# Mutating a minibinder against a clostridial phage-related protein

The target was a phage-related protein from Clostridia.

Target sequence: MEDKICISINNKKFNKENEKTKEAIYKALNKLCELILQFEENGQPFERIFNNEAIKYDVFDNNFYTYKFRYADNTQLRILYHFVREKDKIIIELHQYAVKRRNNKSYIEAFEKYVKNYNK

Starting binder sequence: MSERERRRELERLARLLTRRGLVRVFVREGATGEDEDAPDYNVFVLPRDPDADDGGRMYRYTARPSRREALELLREAYREMLQ

Structure prediction before any mutation:
Amino acid sequence: MEDKICISINNKKFNKENEKTKEAIYKALNKLCELILQFEENGQPFERIFNNEAIKYDVFDNNFYTYKFRYADNTQLRILYHFVREKDKIIIELHQYAVKRRNNKSYIEAFEKYVKNYNK
Amino acid sequence: MSERERRRELERLARLLTRRGLVRVFVREGATGEDEDAPDYNVFVLPRDPDADDGGRMYRYTARPSRREALELLREAYREMLQ
Repeated sequence: MEDKICISINNKKFNKENEKTKEAIYKALNKLCELILQFEENGQPFERIFNNEAIKYDVFDNNFYTYKFRYADNTQLRILYHFVREKDKIIIELHQYAVKRRNNKSYIEAFEKYVKNYNK
Repeated sequence: MSERERRRELERLARLLTRRGLVRVFVREGATGEDEDAPDYNVFVLPRDPDADDGGRMYRYTARPSRREALELLREAYREMLQ
């Protein structure tokens, strides 16, 4: 059996995260992978994956994007992720995440700081 | 092994391994459960040592395995747990 997508969780605090948040992150990653596979199966150019607003909700330097995932009426998850393409597969790298309520955009500054320091 | 027995074993392993923190199994959107070869599941296989600095961060994700493939993934994870 050949895997087309692999998941890397590049966040050391994830293992100590509460179980409700961990489950939401697994659900979000599962949905993100499903959306990517839909584009792959439909023969879409790879760049067209990013026409979906949820997949490329915010754009940061160094090819970082956020995935917006709704898992409760007023609660949304933002996943800061990065693609790595190897041969026949894609690795989705989760780097940061935030629980967003209402119109609070405070996660943007934190993600920008992370991305700015990523290559250091 | 019959289809009923495969489904029962898959469910048993999924519960066991999920309780142990070794997998997460999701039912794919639109799954009907009618066709044993239908791609009804998505399977995460979690790292065995989540505290490892380098070897514990890669999660194997298999989207849309058939029931037979999903059972095979779960059986492999179970054998690894016993090592």

All structures and binding effects described here were computed, not measured in a laboratory.

## Y59N

Y59N changed the third strand of the starting binder, the first baseline, where Y59 paired with the backbone of target I7 and lay against target I7, I9 and Y26. Computed binding was far weaker. The mutant could not be placed reliably, perhaps because small, polar asparagine left this hydrophobic patch uncovered.

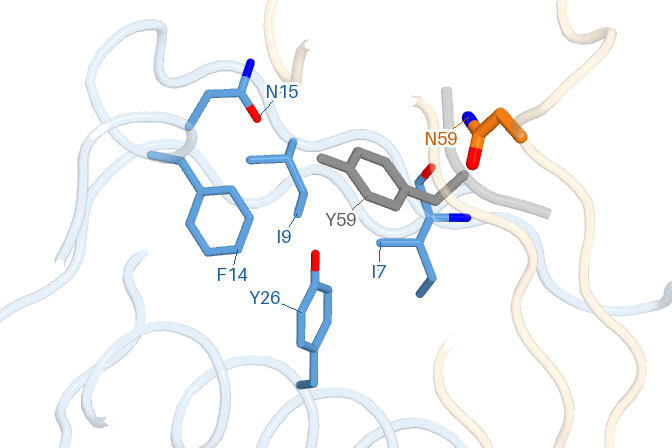
Y59N overlaid on the baseline pose, with the old side chain gray, the new one orange, and target I7, I9, F14, N15 and Y26 blue. The close-ups each come from a single predicted structure, whose polar contacts are dashed; a bond that most other predictions lack is treated as absent in the text.

## M58I and P65V

Binder M58 rested on target S8, and P65 on target M1. With M58I and P65V, the binder was expected to bind more avidly, and it became the baseline. I58 only grazed target I7 and S8, V65 stayed on M1, and polar links to target D3 and E34 disappeared. The contacts did not explain the gain, and neither mutation could be credited alone.

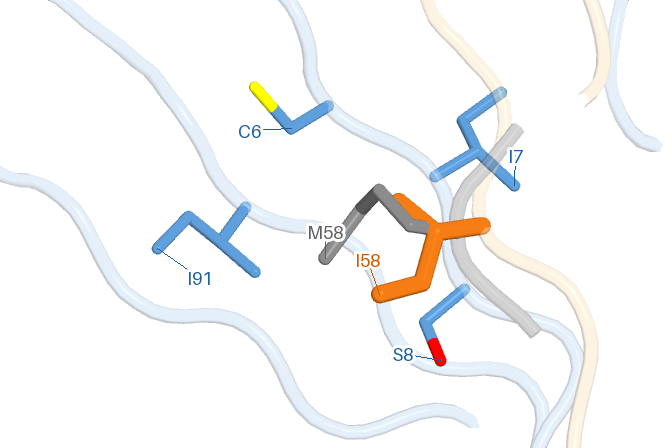
M58I beside target C6, I7 and S8.

## N42T

Binder N42, in the second strand, hydrogen-bonded to target helix residues N30 and E34. When N42T went in, predicted affinity fell. Threonine kept the bond to N30 but lost E34, suggesting that it could not bridge them as the longer amide had.

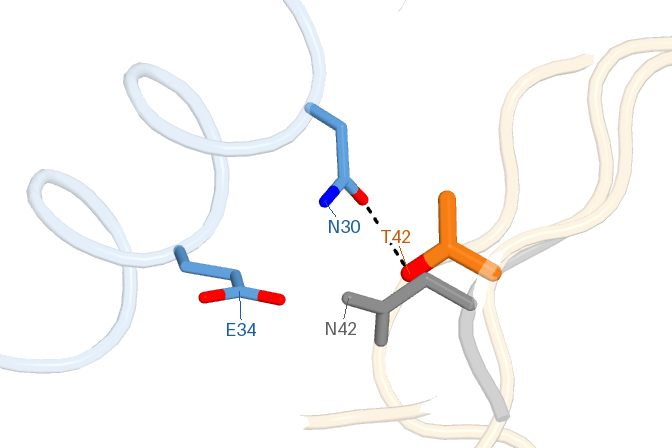
N42T with target N30 and E34.

## F26T and T62K

Binder F26, in the first strand, covered target Y26, K27 and N30, while T62 touched target M1. The model gave impaired binding for F26T with T62K. T26 merely brushed N30, although K62 gained a salt bridge to target D3 and binder R64 regained one to target E34. Losing the aromatic cover may have outweighed these gains.

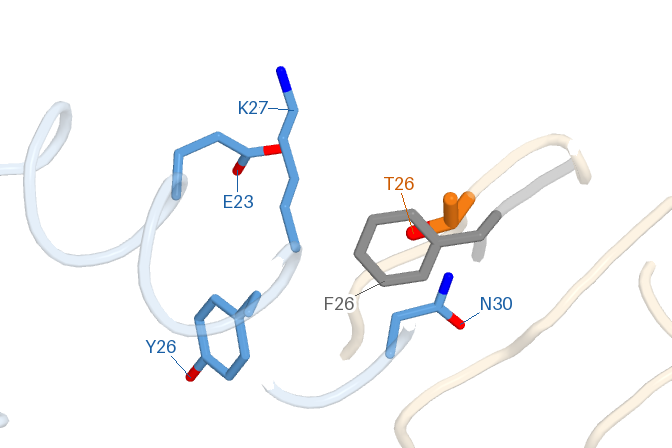
F26T with target E23, Y26, K27 and N30.

## R64Y

In the binder's third strand, R64 lay along target L37 and E41, forming a salt bridge with the latter. Relative to the baseline, R64Y greatly weakened the predicted association. No dependable arrangement emerged; neutral tyrosine probably suited this acidic region less well than arginine.

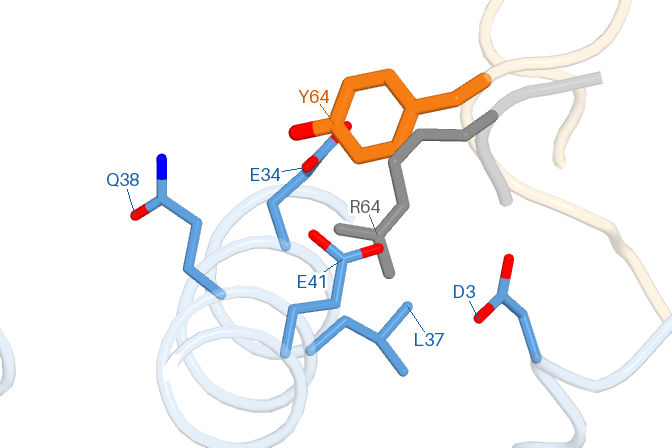
R64Y overlaid on the baseline pose, near target D3, E34, L37 and E41.

## Y61P

Binder Y61, in the third strand, paired with the backbone of target I5, contacted target I5, I7 and C33, and hydrogen-bonded to target N30. Binding computed for Y61P was far weaker. Proline only skimmed target D3, I5 and C6, and binder Y59 lost its packing against I7. Lacking a backbone NH and an aromatic ring, proline likely disrupted both pairing and packing.

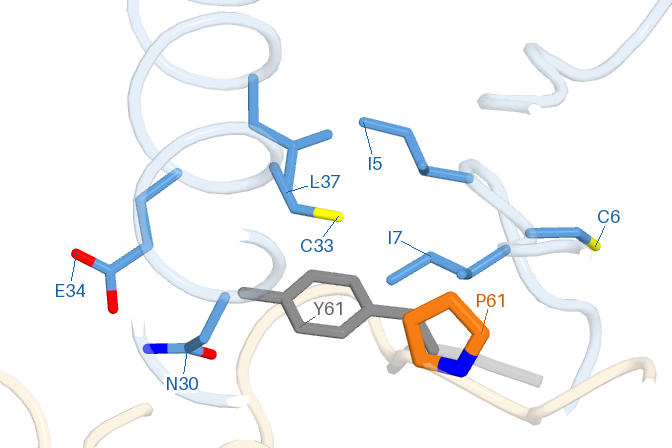
Y61P among target I5, I7, N30 and C33.

## N42L and T62I

Binder N42 bridged target N30 and E34, and T62 contacted target M1. The mutant with N42L and T62I was expected to bind less avidly than the baseline. In a shifted pose, L42 met target N30 and C33 and I62 met target I7, but backbone pairing with target I7 and I9 was lost. The added hydrophobic contact apparently did not repay the missing hydrogen bonds.

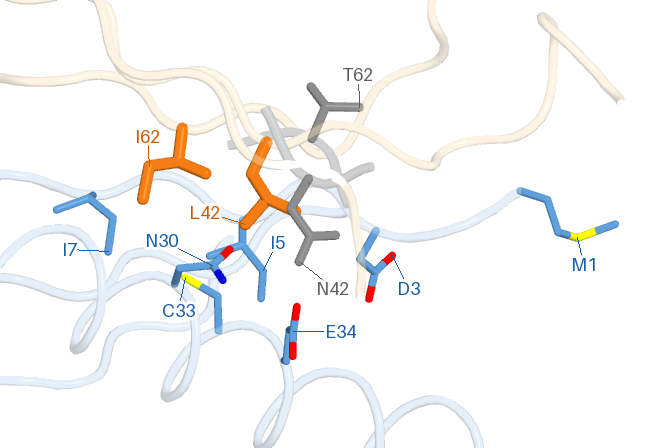
N42L and T62I with target M1, I7, N30, C33 and E34.

## F26E and V65W

Binder F26 sat against target Y26, K27 and N30, and V65 against target M1. When F26E and V65W were introduced, predicted affinity fell sharply. The binder's placement became uncertain. A charge in place of the ring, excess bulk at position 65, or both could have been responsible.

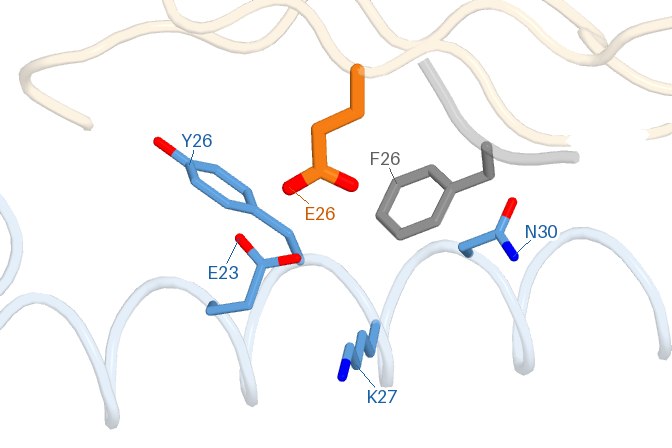
F26E overlaid on the baseline pose, near target E23, Y26, K27 and N30.

## F26T and R64Y

F26T replaced the binder's ring on target Y26, K27 and N30, and R64Y replaced the arginine on target L37 and E41. Model output showed severely impaired binding. No trustworthy pose was found, as with R64Y alone, so that mutation may have sufficed to cause the loss.

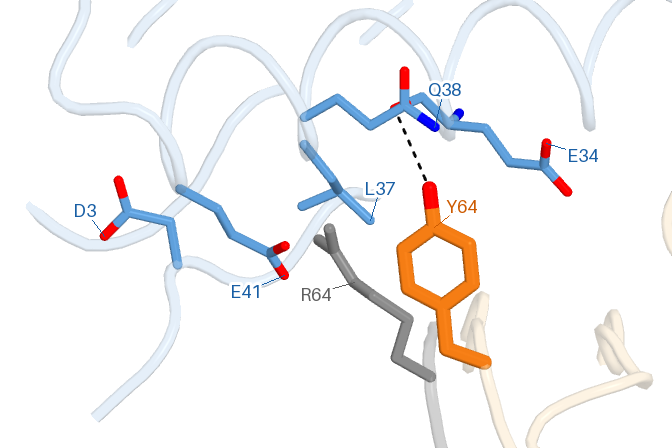
R64Y with target D3, E34, L37 and E41.

## N42L

N42L alone removed the binder amide that linked target N30 and E34. Relative to the baseline, it greatly weakened the modelled association. Leucine leaned on N30 without hydrogen bonding, the pose moved, and backbone pairing with target I7 broke. Together with N42T, this pointed to a need for polar bonding here, and it suggested that T62I had cushioned the earlier loss.

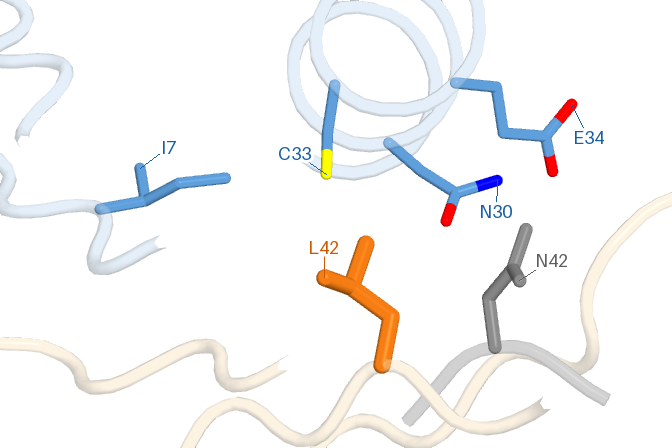
N42L with target I7, N30, C33 and E34.

## A63K

Binder A63, in the third strand, scarcely reached target L37. Computed binding for A63K was weaker. Lysine formed a salt bridge with target E2 and settled on L37, while binder R64 lost its hold on L37. Displacing that contact may have cost more than an exposed charge pair returned.

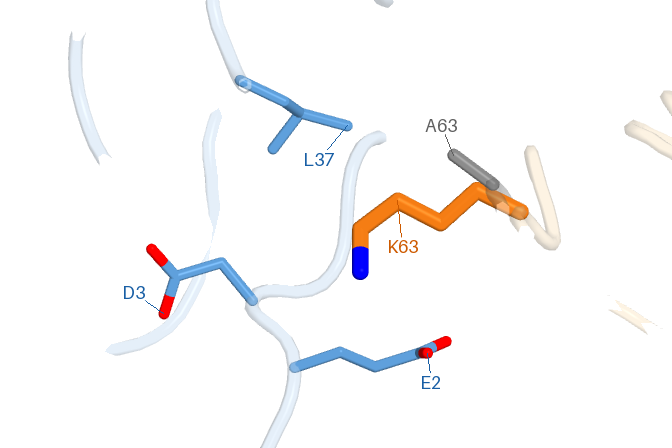
A63K with target E2, D3 and L37.

## G55D and V65W

Binder loop residue G55 lightly touched target N10 and K12, and V65 rested on target M1. With G55D and V65W, the binder was expected to bind far less avidly than the baseline. It could not be positioned with confidence. Both mutants containing V65W had fared poorly, which cast suspicion on tryptophan's bulk without isolating it.

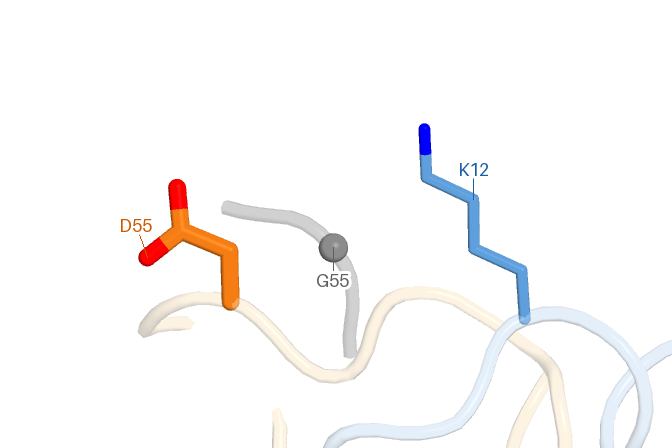
G55D overlaid on the baseline pose, near target K12.

## G55H and I58D

Binder G55 had only marginal contact with target N10 and K12, as did I58 with target I7 and S8. When G55H and I58D went in, predicted affinity roughly held, and the baseline was retained. Neither new residue engaged the target consistently. Backbone pairing with target I7 and I9 vanished, perhaps offset by binder F44 reaching target Y26 and binder Y59 hydrogen-bonding to target N15.

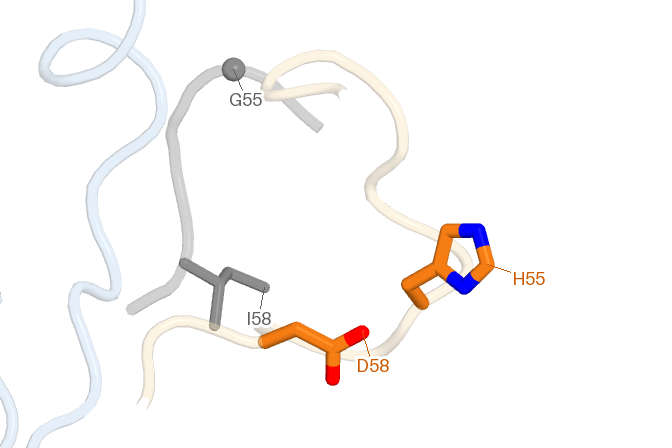
G55H and I58D, with the old binder overlaid on the new pose and no target residue near enough to draw.

## R60L

Binder R60, in the third strand, made only glancing contact with target I5. The model gave improved binding for R60L, which joined the baseline. Leucine just brushed target K4 and I5, while binder Y61 gained packing against target N30. A nonpolar side chain may have suited the neighbourhood of I5, but these small changes explained little.

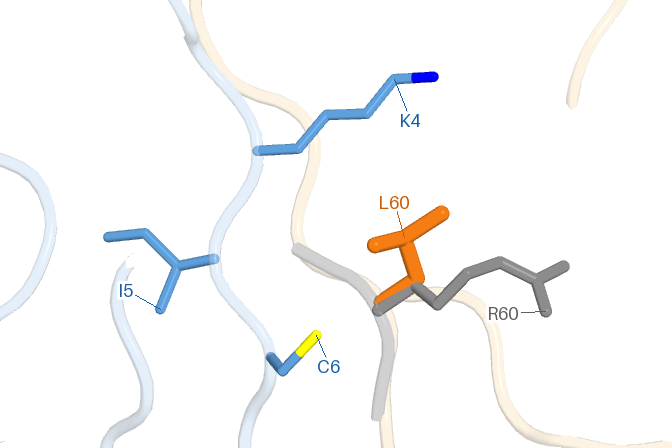
R60L with target K4, I5 and C6.

## T62F

In the new baseline, binder T62 lay against target K4. Relative to that design, T62F strengthened the predicted association and was carried forward. F62 paired with the backbone of target I5 and nestled against target I5 and C33, while binder R28 and R64 gained salt bridges to target E34.

The strand pairing had slid by one residue: binder I58, L60 and F62 now partnered target I9, I7 and I5, roles previously held by R57, Y59 and Y61. Phenylalanine probably favored this register by filling the hydrophobic space between the target's strand and helix.

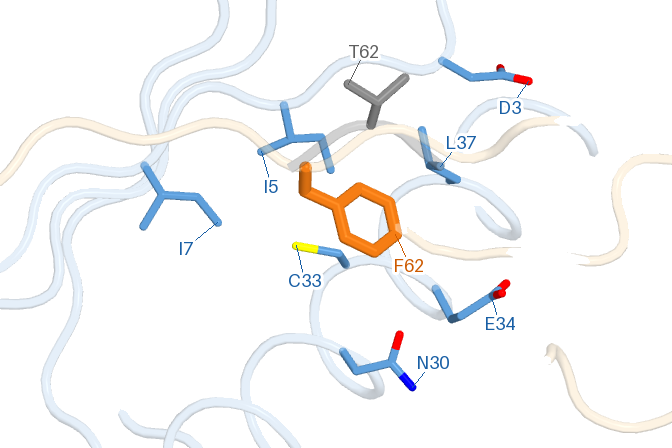
T62F, with the old binder overlaid on the new pose, near target I5, I7, C33 and E34.

## I58M

I58M restored the starting residue where binder I58 now paired with target I9 and pressed against target F14. Computed binding was weaker. Methionine contacted target C6 instead, and the salt bridges to target E34 disappeared, despite new contacts with target N15 and I9 elsewhere. Beta-branched isoleucine may have held the strand in place better.

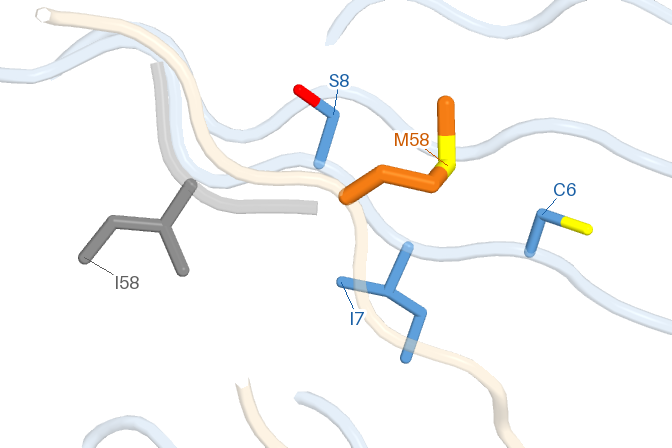
I58M, with the old binder overlaid on the new pose, near target C6, I7 and S8.

## F44Y

Binder F44, in the second strand, sat among target I7, Y26, L29 and N30. The F44Y mutant was expected to bind far less avidly than the baseline. Tyrosine kept I7 and N30 and hydrogen-bonded to the N30 backbone, but lost Y26 and L29. Accommodating the hydroxyl likely pulled the ring from its hydrophobic seat.

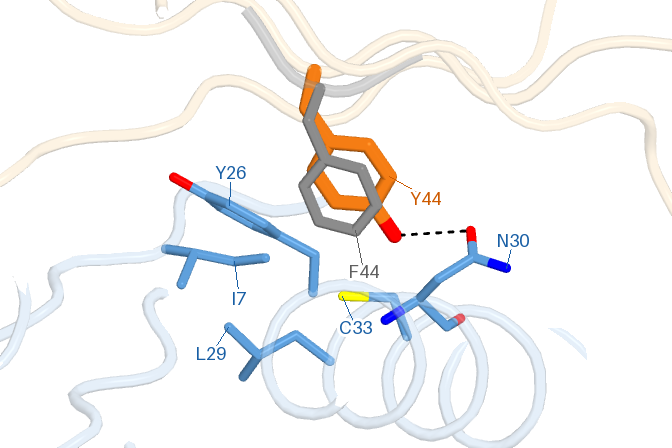
F44Y among target I7, Y26, L29, N30 and C33.

## The final design and what the predictions favored

The best design carried M58I, R60L, T62F and P65V. It had a confidently modelled interface and was predicted to bind far better than the start.

Final binder sequence: MSERERRRELERLARLLTRRGLVRVFVREGATGEDEDAPDYNVFVLPRDPDADDGGRIYLYFARVSRREALELLREAYREMLQ

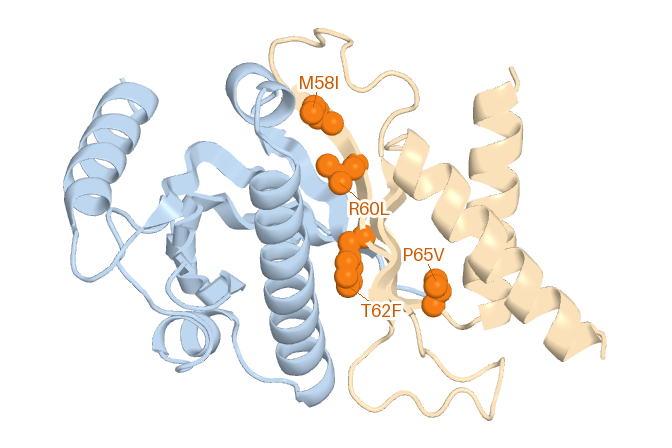
The final complex, with the target pale blue, the binder pale orange and the mutated side chains as orange spheres.

The predictions favored a binder strand paired along target D3 to I9, with hydrophobic side chains at alternating positions: isoleucine at 58 against target F14, leucine at 60 against target I7 and I9, and phenylalanine at 62 against target I5 and C33. On the target helix, they favored phenylalanines at binder positions 26 and 44 around target Y26 and N30, and asparagine at 42 bridging target N30 and E34. Arginine at binder position 64 suited the acidic cluster of target D3, E34 and E41.

They disfavored proline at binder position 61, a hydroxyl on the ring at 44, threonine or leucine at 42, tyrosine at 64 and, in the original register, asparagine at 59. Polar residues at 26 and tryptophan at 65 were also suspect, though tested only alongside other mutations. New salt bridges or hydrogen bonds generally did not improve predicted binding when they came at the expense of existing packing.